The target was a ferritin-like diiron domain-containing protein from the Bacteroidota/Chlorobiota group.

Target sequence: MVAFSNASAVKLDTKVQTVANLKAAFEGESTASAKYAAYAKKAKKEGYSKVALLFEAASKSENIHATNHSAVLEQLGEVTPKVTPKFEVNSTKENLQDVIKGEGYEVSTMYPGFIKTSEEGKVTLATISFSYAYKTEQKHLALYKNALEQLNSGKENTLASLYFVCPTCGNTYDAKAPKRCGISMTPSERFITIK

Starting minibinder sequence: QEIPVTPEEADAIVDELWAASDDLFPLPLSDDPDSPDFVIAMKQNDGAVYVMEYKGGKLRFFDAQDPDKDVDIDELDETHRNAILNVIARSR

Predicted structure:
């Protein structure tokens, strides 16, 4: 349905789609935050304290992503959806496999598409919020793959015992933090310590 | 509207802004040569969000909700405005 020039109609449609994408991303990130907190508890129960710590850091990171998406929705005059997280908790090995699959999808498909749409609609705050999550999920994917590898090799104890989470973008650093976040340039003095 | 700023001044502005403000939201840097050198959203005290874009040696400001329309630097709240202007004044 087009009553305008093609450029105006495309921009309006992409703004509406970006709002829908923010809501979908908020639901996914809120669910992931709750799920990773549960995975951390399972890992502790199974004696994998280092994997538990990684899940705790990632849970905090996903909450930051959800909060950022919600703040953009609010700035756009939109309502944040209510979320009832639904997920299963299995063995820590299975849980790591699950998060690698989910993060892989977010990196390969979901966030690149959401970023493209928000750029077309010139919804700058959405592009920022999606880009923070996209860059962070690339970091998480690498951390989870390493964690699974070390767990499978009987070397879970070699994983980091300390994480730093950027409160602006959710970026996650194991063991050491740089002077500034590599995504948002946030000074490391502001990072959240997970230990 | 557009303020000429050297790369050295731009770098100092980012440092000064983070020293003064908790409400900065930079876009991750891009390797695309057509992209701005950086883009930073700045939440104002009244809840408005203004965006600072550095491209081609110039700063441009716009309202996050109306990106095709420039805003004047004087529309920024005092904290953000002063951080930017103080660097420019010191450098000239």
């Amino acid at each position: 349905m087009v009553a305008f020039s093609n450029a105006s109609a495309v921009k309006l449609d992409t703004k509406v789609q970006t709002v829908a994408n923010l809501k979908a991303a908020f639901e996914g990130e809120s669910t992931a935050s709750a799920k990773y907190a549960a995975y951390a508890k399972k890992a502790k129960k199974e004696g994998y304290s280092k994997v538990a710590l990684l899940f705790e850091a990632a849970s905090k990171s996903e909450n930051i992503h959800a909060t950022n998406h919600s703040a953009v929705l609010e700035q756009l005059g939109e309502v944040t959806p209510k979320v009832t997280p639904k997920f299963e908790v299995n063995s820590t090995k299975e849980n790591l496999q699950d998060v690698i699959k989910g993060e892989g999808y977010e990196v390969s498909t979901m966030y690149p598409g959401f970023i493209k749409t928000s750029e077309e609609g010139k919804v700058t705050l959405a592009t920022i919020s999606f880009s923070y999550a996209y860059k962070t999920e690339q970091k998480h994917l690498a951390l989870y793959k390493n964690a699974l590898e070390q767990l499978n090799s009987g070397k879970e104890n070699t994983l980091a015992s300390l994480y730093f989470v950027c409160p602006t973008c959710g970026n996650t650093y194991d063991a050491k933090a740089p002077k500034r976040c590599g995504i948002s340039m946030t000074p490391s003095e502001r990072f959240i310590t997970i230990k | 509207q557009e303020i000429p700023v050297t790369p050295e001044e731009a770098d100092a502005i980012v440092d000064e802004l983070w020293a003064a403000s908790d409400d900065l939201f930079p876009l991750p840097l891009s390797d695309d040569p057509d992209s701005p050198d950086f883009v930073i959203a700045m939440k104002q005290n009244d809840g408005a969000v203004y965006v600072m874009e550095y491209k081609g040696g110039k700063l441009r400001f716009f309202d996050a909700q109306d990106p095709d329309k420039d805003v004047d630097i004087d529309e920024l709240d005092e904290t953000h405005r002063n951080a930017i202007l103080n660097v420019i004044a010191r450098s000239r």

All structures and binding outcomes here were computed, and none was measured.

## Variant 1: positions 27 and 64

L27V/A64H left predicted affinity about the same. In the binder's first strand, valine touched the target's I128 as leucine had. In a loop, histidine traded alanine's contact with the target's L125 for a hydrogen bond to T124. Gains and losses may have cancelled, and the starting sequence remained the working design.

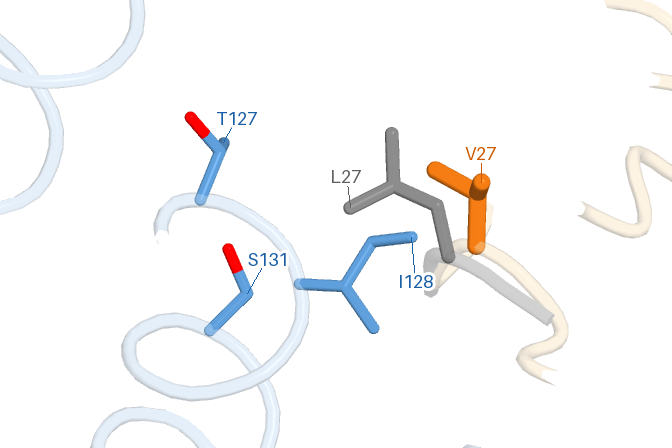
L27V beside the target's T127, I128 and S131, with the old side chain gray, the new one orange and target residues blue. Dashes in these pictures mark polar contacts in a single prediction; the description keeps to bonds found in a majority of the models.

## Variant 2: position 18

W18E was predicted to boost binding greatly. Tryptophan, in the binder's first helix, had lain against the target's M185, T186, P187 and R190, with hydrogen bonds to M185 and R190. Glutamate only grazed this region, while the binder's D22 settled against R190. The thinner contacts did not explain the gain, though removing a bulky ring may have let the binder sit more comfortably. This became the working design.

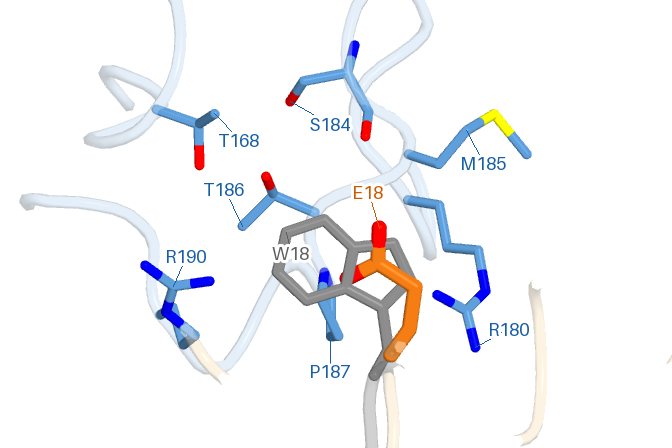
W18E with the target's R180, R190 and the stretch from S184 to P187.

## Variant 3: position 24

With L24Y, predicted affinity fell sharply. Leucine, in the first strand, had brushed the target's T168, whereas tyrosine brushed S184 and M185. The binder's D22 also lost its packing against the target's R190, so the larger ring may have disturbed its neighbors for little return. Leucine stayed.

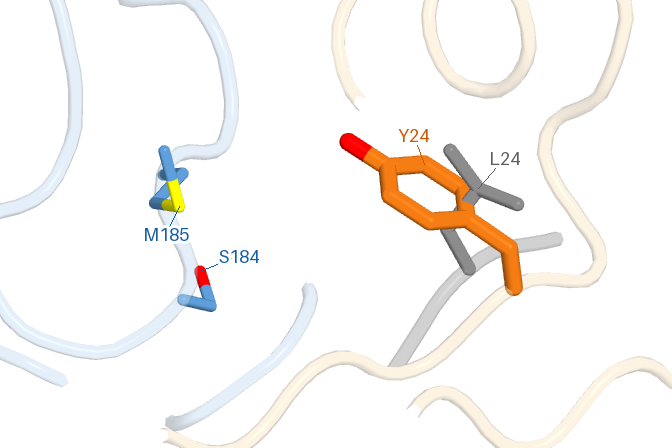
L24Y near the target's S184 and M185.

## Variant 4: position 27

L27V, now alone and alongside E18, was predicted to bind far more weakly. Leucine had rested on T127, I128 and S131 in a target helix, and with valine no reliable complex emerged. Valine may have been too short for this surface, although it had been tolerated alongside W18 and H64. The substitution was dropped.

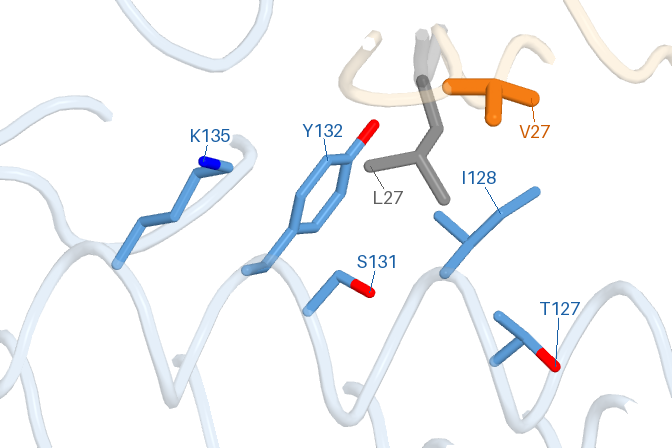
L27V facing the target's T127, I128, S131, Y132 and K135.

## Variant 5: position 25

F25I was predicted to diminish binding severely. Phenylalanine, in the first strand, had nestled against the target's Y132 and T168, while the isoleucine variant could not be placed with confidence. A side chain that branches close to the backbone may have fitted poorly here. Phenylalanine was retained.

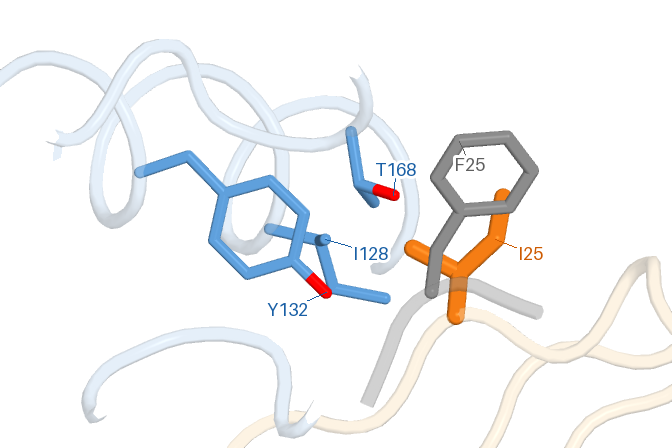
F25I among the target's I128, Y132 and T168.

## Variant 6: position 65

Q65Y brought a steep fall in predicted affinity. This loop glutamine had hydrogen-bonded to the backbone of the target's Q75. Tyrosine also bonded to Q75 and leaned on both it and L125, but the binder's G47 and V49 lost their hold on Q75. The ring seemed to displace useful contacts, and it was not kept.

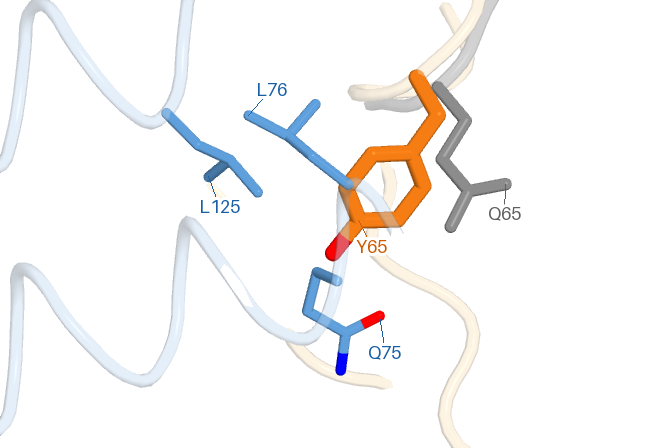
Q65Y with the target's Q75, L76 and L125.

## Variant 7: position 27

For L27F, the prediction was much weaker binding. Phenylalanine left the target's T127 and I128 and lay farther along the helix, on S131, Y132 and K135. The binder's D31 gained a salt bridge to K135, but its V51 came away from the target's T124. The ring may have been too bulky for leucine's spot, so leucine stayed.

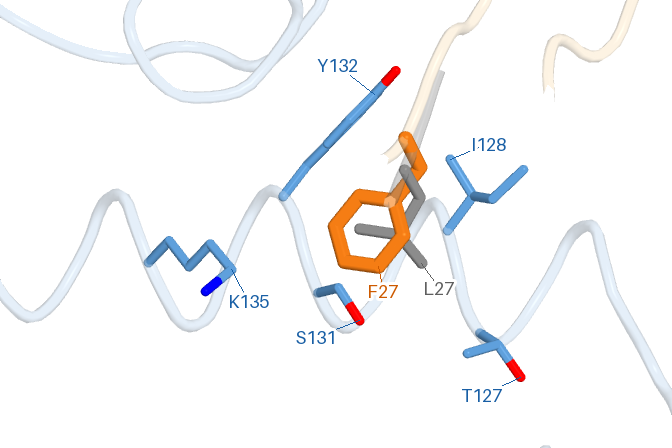
L27F along the target helix bearing T127, I128, S131, Y132 and K135.

## Variant 8: position 41

A41W was predicted to bind far more weakly and was discarded. Alanine, in the second strand, had sat just within reach of the target's L125 and I128. Tryptophan gave no dependable binding arrangement, perhaps because the gap was too narrow for it.

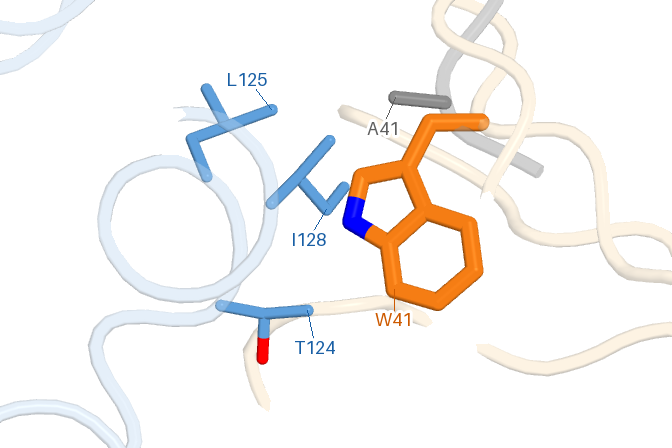
A41W opposite the target's T124, L125 and I128.

## Variant 9: positions 18 and 88

Under E18W/I88L, predicted affinity dropped heavily. Tryptophan regained its backbone partner in the target's M185 and its contacts with T186, P187 and R190. Position 88, in the second helix, had no consistent target contact with either residue. Its contribution could not be separated, but the result agreed with the earlier gain from removing tryptophan. Neither substitution was kept.

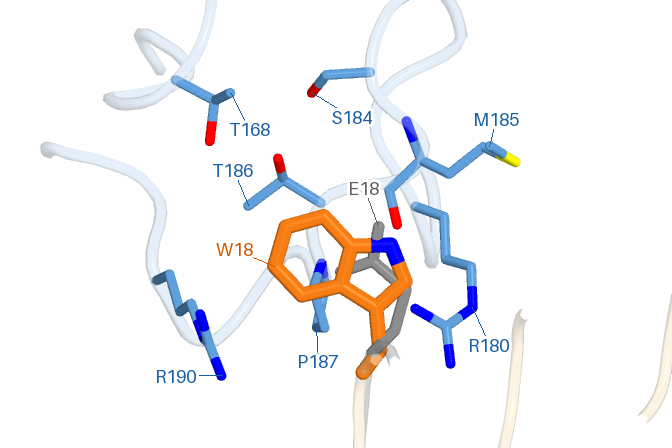
E18W with the target's M185, T186, P187 and R190.

## Variant 10: position 65

Q65S was predicted to diminish binding greatly. Glutamine had reached the backbone of the target's Q75, whereas serine left the binder without a trustworthy placement. With tyrosine's result, this suggested a preference for a medium-sized side chain. The working design was unchanged.

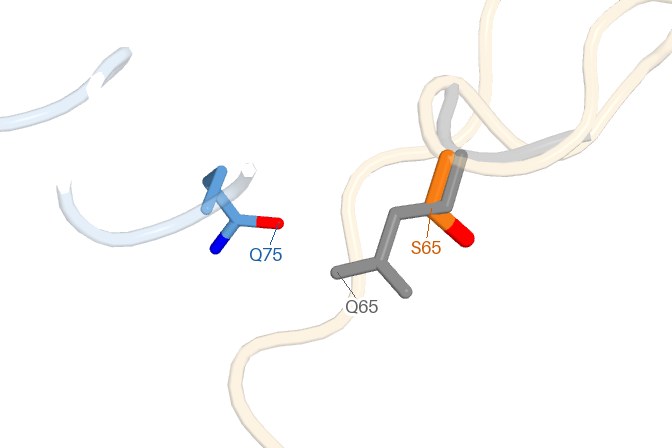
Q65S overlaid on the earlier design's pose, beside the target's Q75.

## Variant 11: positions 27 and 65

L27M/Q65L was predicted to bind more tightly. Methionine kept leucine's contacts with the target's T127, I128 and S131, and its flexible, nonpolar chain may have molded well to the helix. L65 gave up glutamine's hydrogen bond and only skimmed the target's Q75 and L76, so that bond was apparently dispensable. Neither substitution could be credited alone, and both entered the working design.

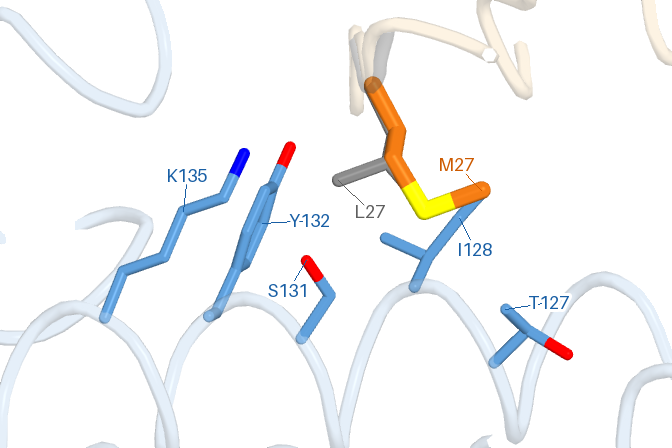
L27M against the target's T127, I128, S131, Y132 and K135.

## Variant 12: positions 41 and 49

A41Y/V49E sent predicted affinity far down. Alanine had been close to the target's L125 and I128, and valine, in the third strand, had rested on Q75 and L125. No convincing complex formed afterward. A crowded ring, a charge beside nonpolar L125, or both could have been responsible, and the pair was dropped.

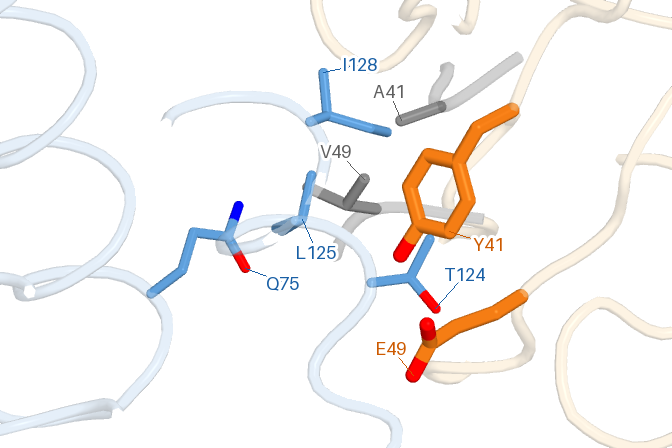
A41Y/V49E with the target's Q75, T124, L125 and I128.

## Variant 13: positions 25 and 26

F25Q/P26G made little difference to predicted binding. Glutamine still touched the target's Y132 but lost T168. Glycine preserved the backbone hydrogen bond to Y132 while giving up proline's contact with S184. The binder's D22 lost its salt bridge to the target's R190, but D11 and D15 formed bridges to the target's R180, possibly compensating. The working design stood.

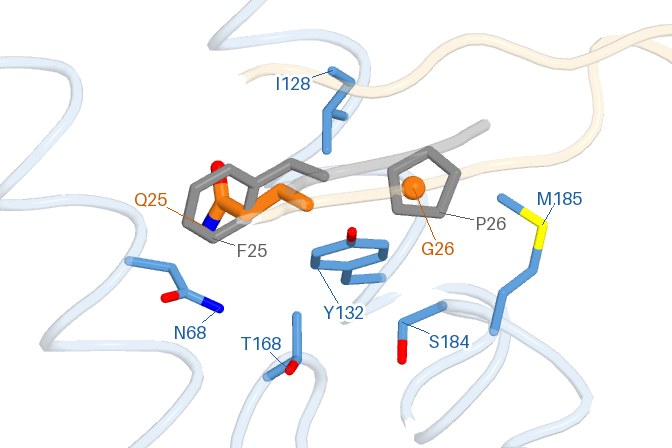
F25Q/P26G with the target's I128, Y132, T168, S184 and M185.

## Variant 14: positions 24 and 49

L24M/V49L was predicted to diminish binding sharply. L24 had only brushed the target's T168, while V49 had sat against Q75 and L125, and the variant's position on the target became uncertain. Both replacements were nonpolar, so shape may have mattered, though the responsible site was unclear. Neither was carried forward.

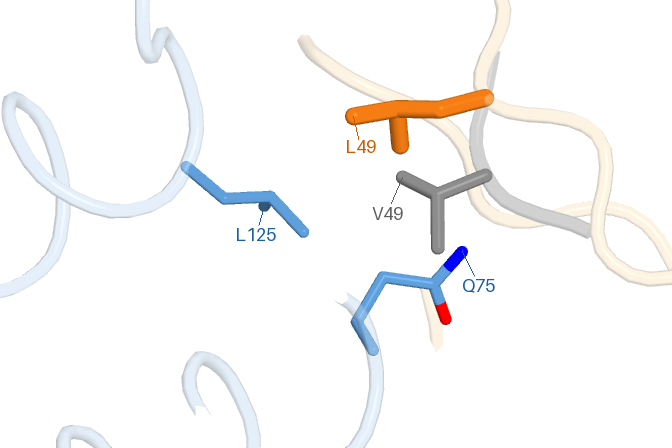
V49L beside the target's Q75 and L125.

## Variant 15: positions 27 and 47

With M27L/G47Q, predicted affinity fell. Leucine held the target's T127 and I128 but lost methionine's contact with S131. Position 47, in the third strand, kept its backbone hydrogen bond to the target's Q75, and glutamine added no contact. The result fitted a preference for methionine, but losing glycine's backbone freedom could also have mattered. Both were set aside.

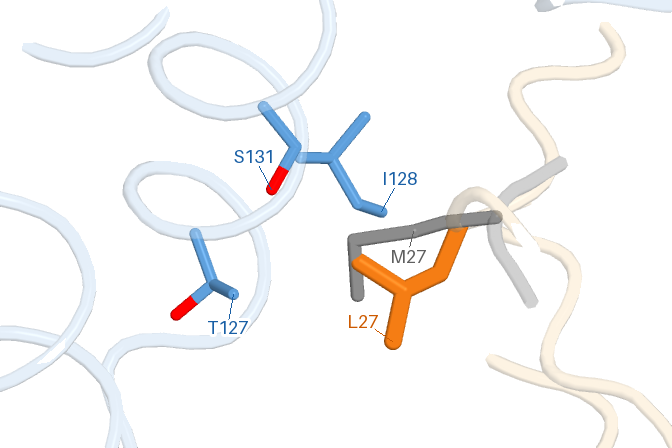
M27L next to the target's T127, I128 and S131.

## Variant 16: position 18

E18I was predicted to boost binding. Glutamate had by now come to rest on the target's M185. Isoleucine touched both M185 and P187, and the binder's D15 gained a salt bridge to the target's R180. A compact hydrophobic side chain plausibly suited this nonpolar patch without tryptophan's bulk. This became the working design.

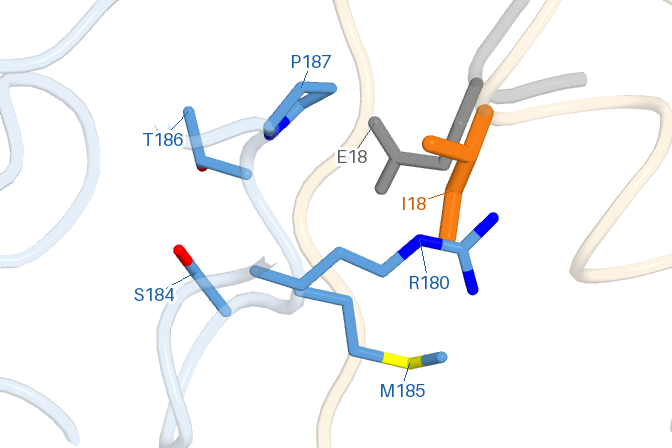
E18I with the target's R180 and the stretch from S184 to P187.

## Variant 17: position 51

V51T was predicted to bind more weakly. Valine, in the third strand, had pressed against the target's T124, which threonine hardly reached. The binder's L65 drew closer to the target's Q75 and L76, but its D68 lost a salt bridge to K122. Swapping a methyl for a hydroxyl probably loosened a nonpolar contact, and valine stayed.

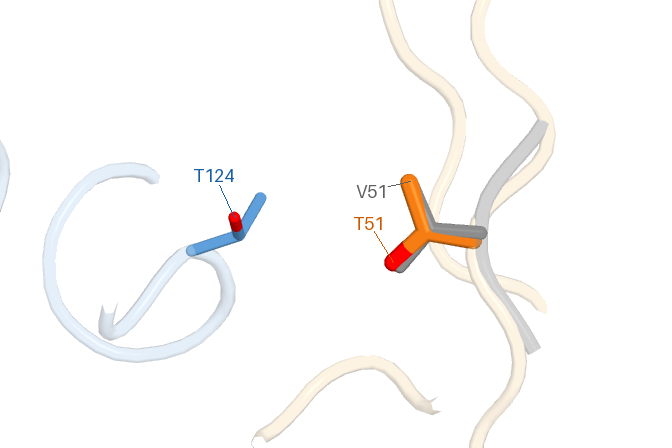
V51T beside the target's T124.

## Variant 18: position 26

P26Q caused a large fall in predicted affinity. Glutamine kept the backbone hydrogen bond to the target's Y132 and added one to the backbone of S184, but lost proline's contact with M185. The binder's V14 also left M185, and its D22 no longer lay against R190. Since glycine had been tolerated alongside Q25, the longer side chain seemed a likelier problem than the missing ring. Proline was retained.

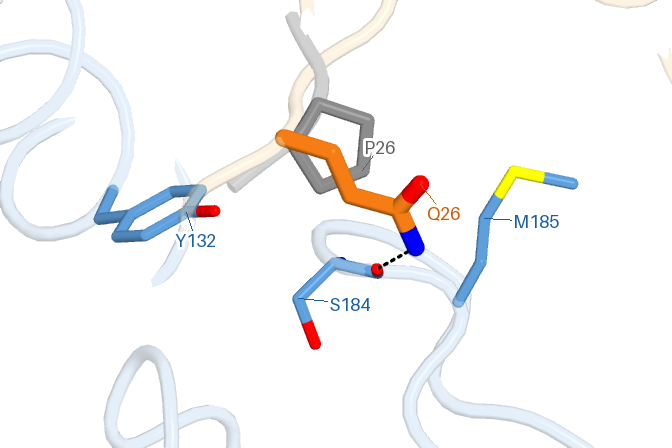
P26Q with the target's Y132, S184 and M185.

## The resulting design

The best design overall was variant 16, carrying W18I/L27M/Q65L. It was predicted to bind far more tightly than the start, with a confidently modelled interface.

Final sequence: QEIPVTPEEADAIVDELIAASDDLFPMPLSDDPDSPDFVIAMKQNDGAVYVMEYKGGKLRFFDALDPDKDVDIDELDETHRNAILNVIARSR

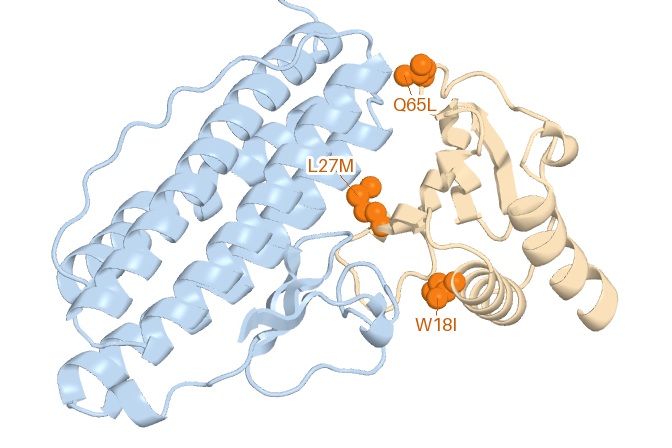
The final complex, with the target pale blue, the binder pale orange and side chains that differ from the start as orange spheres.

## What the predictions favored

The predictions favored moderately sized, mostly nonpolar side chains at the interface. The binder's V14, I18 and P26 covered the target's M185, with isoleucine preferred at 18 over glutamate and especially tryptophan. F25 met the target's Y132 and T168, and the backbone at 26 bonded to Y132. Across T127 and I128, position 27 did best with methionine, introduced together with L65.

Around the target's Q75, T124 and L125, the favored binder residues were small: A41, V49, V51, A64 and G47, whose backbone bonded to Q75. The acidic D15, D22 and D68 paired with the target's R180, R190 and K122, respectively, although these pairs were never tested directly.

The predictions argued against aromatic rings at 18, 24, 27, 41 and 65, as well as isoleucine at 25, glutamine at 26, valine alone at 27, threonine at 51 and serine at 65. Both replacements of V49 fared badly, though each came with another substitution. Extra contacts or hydrogen bonds at one residue did not ensure tighter predicted binding, particularly when its neighbors lost theirs.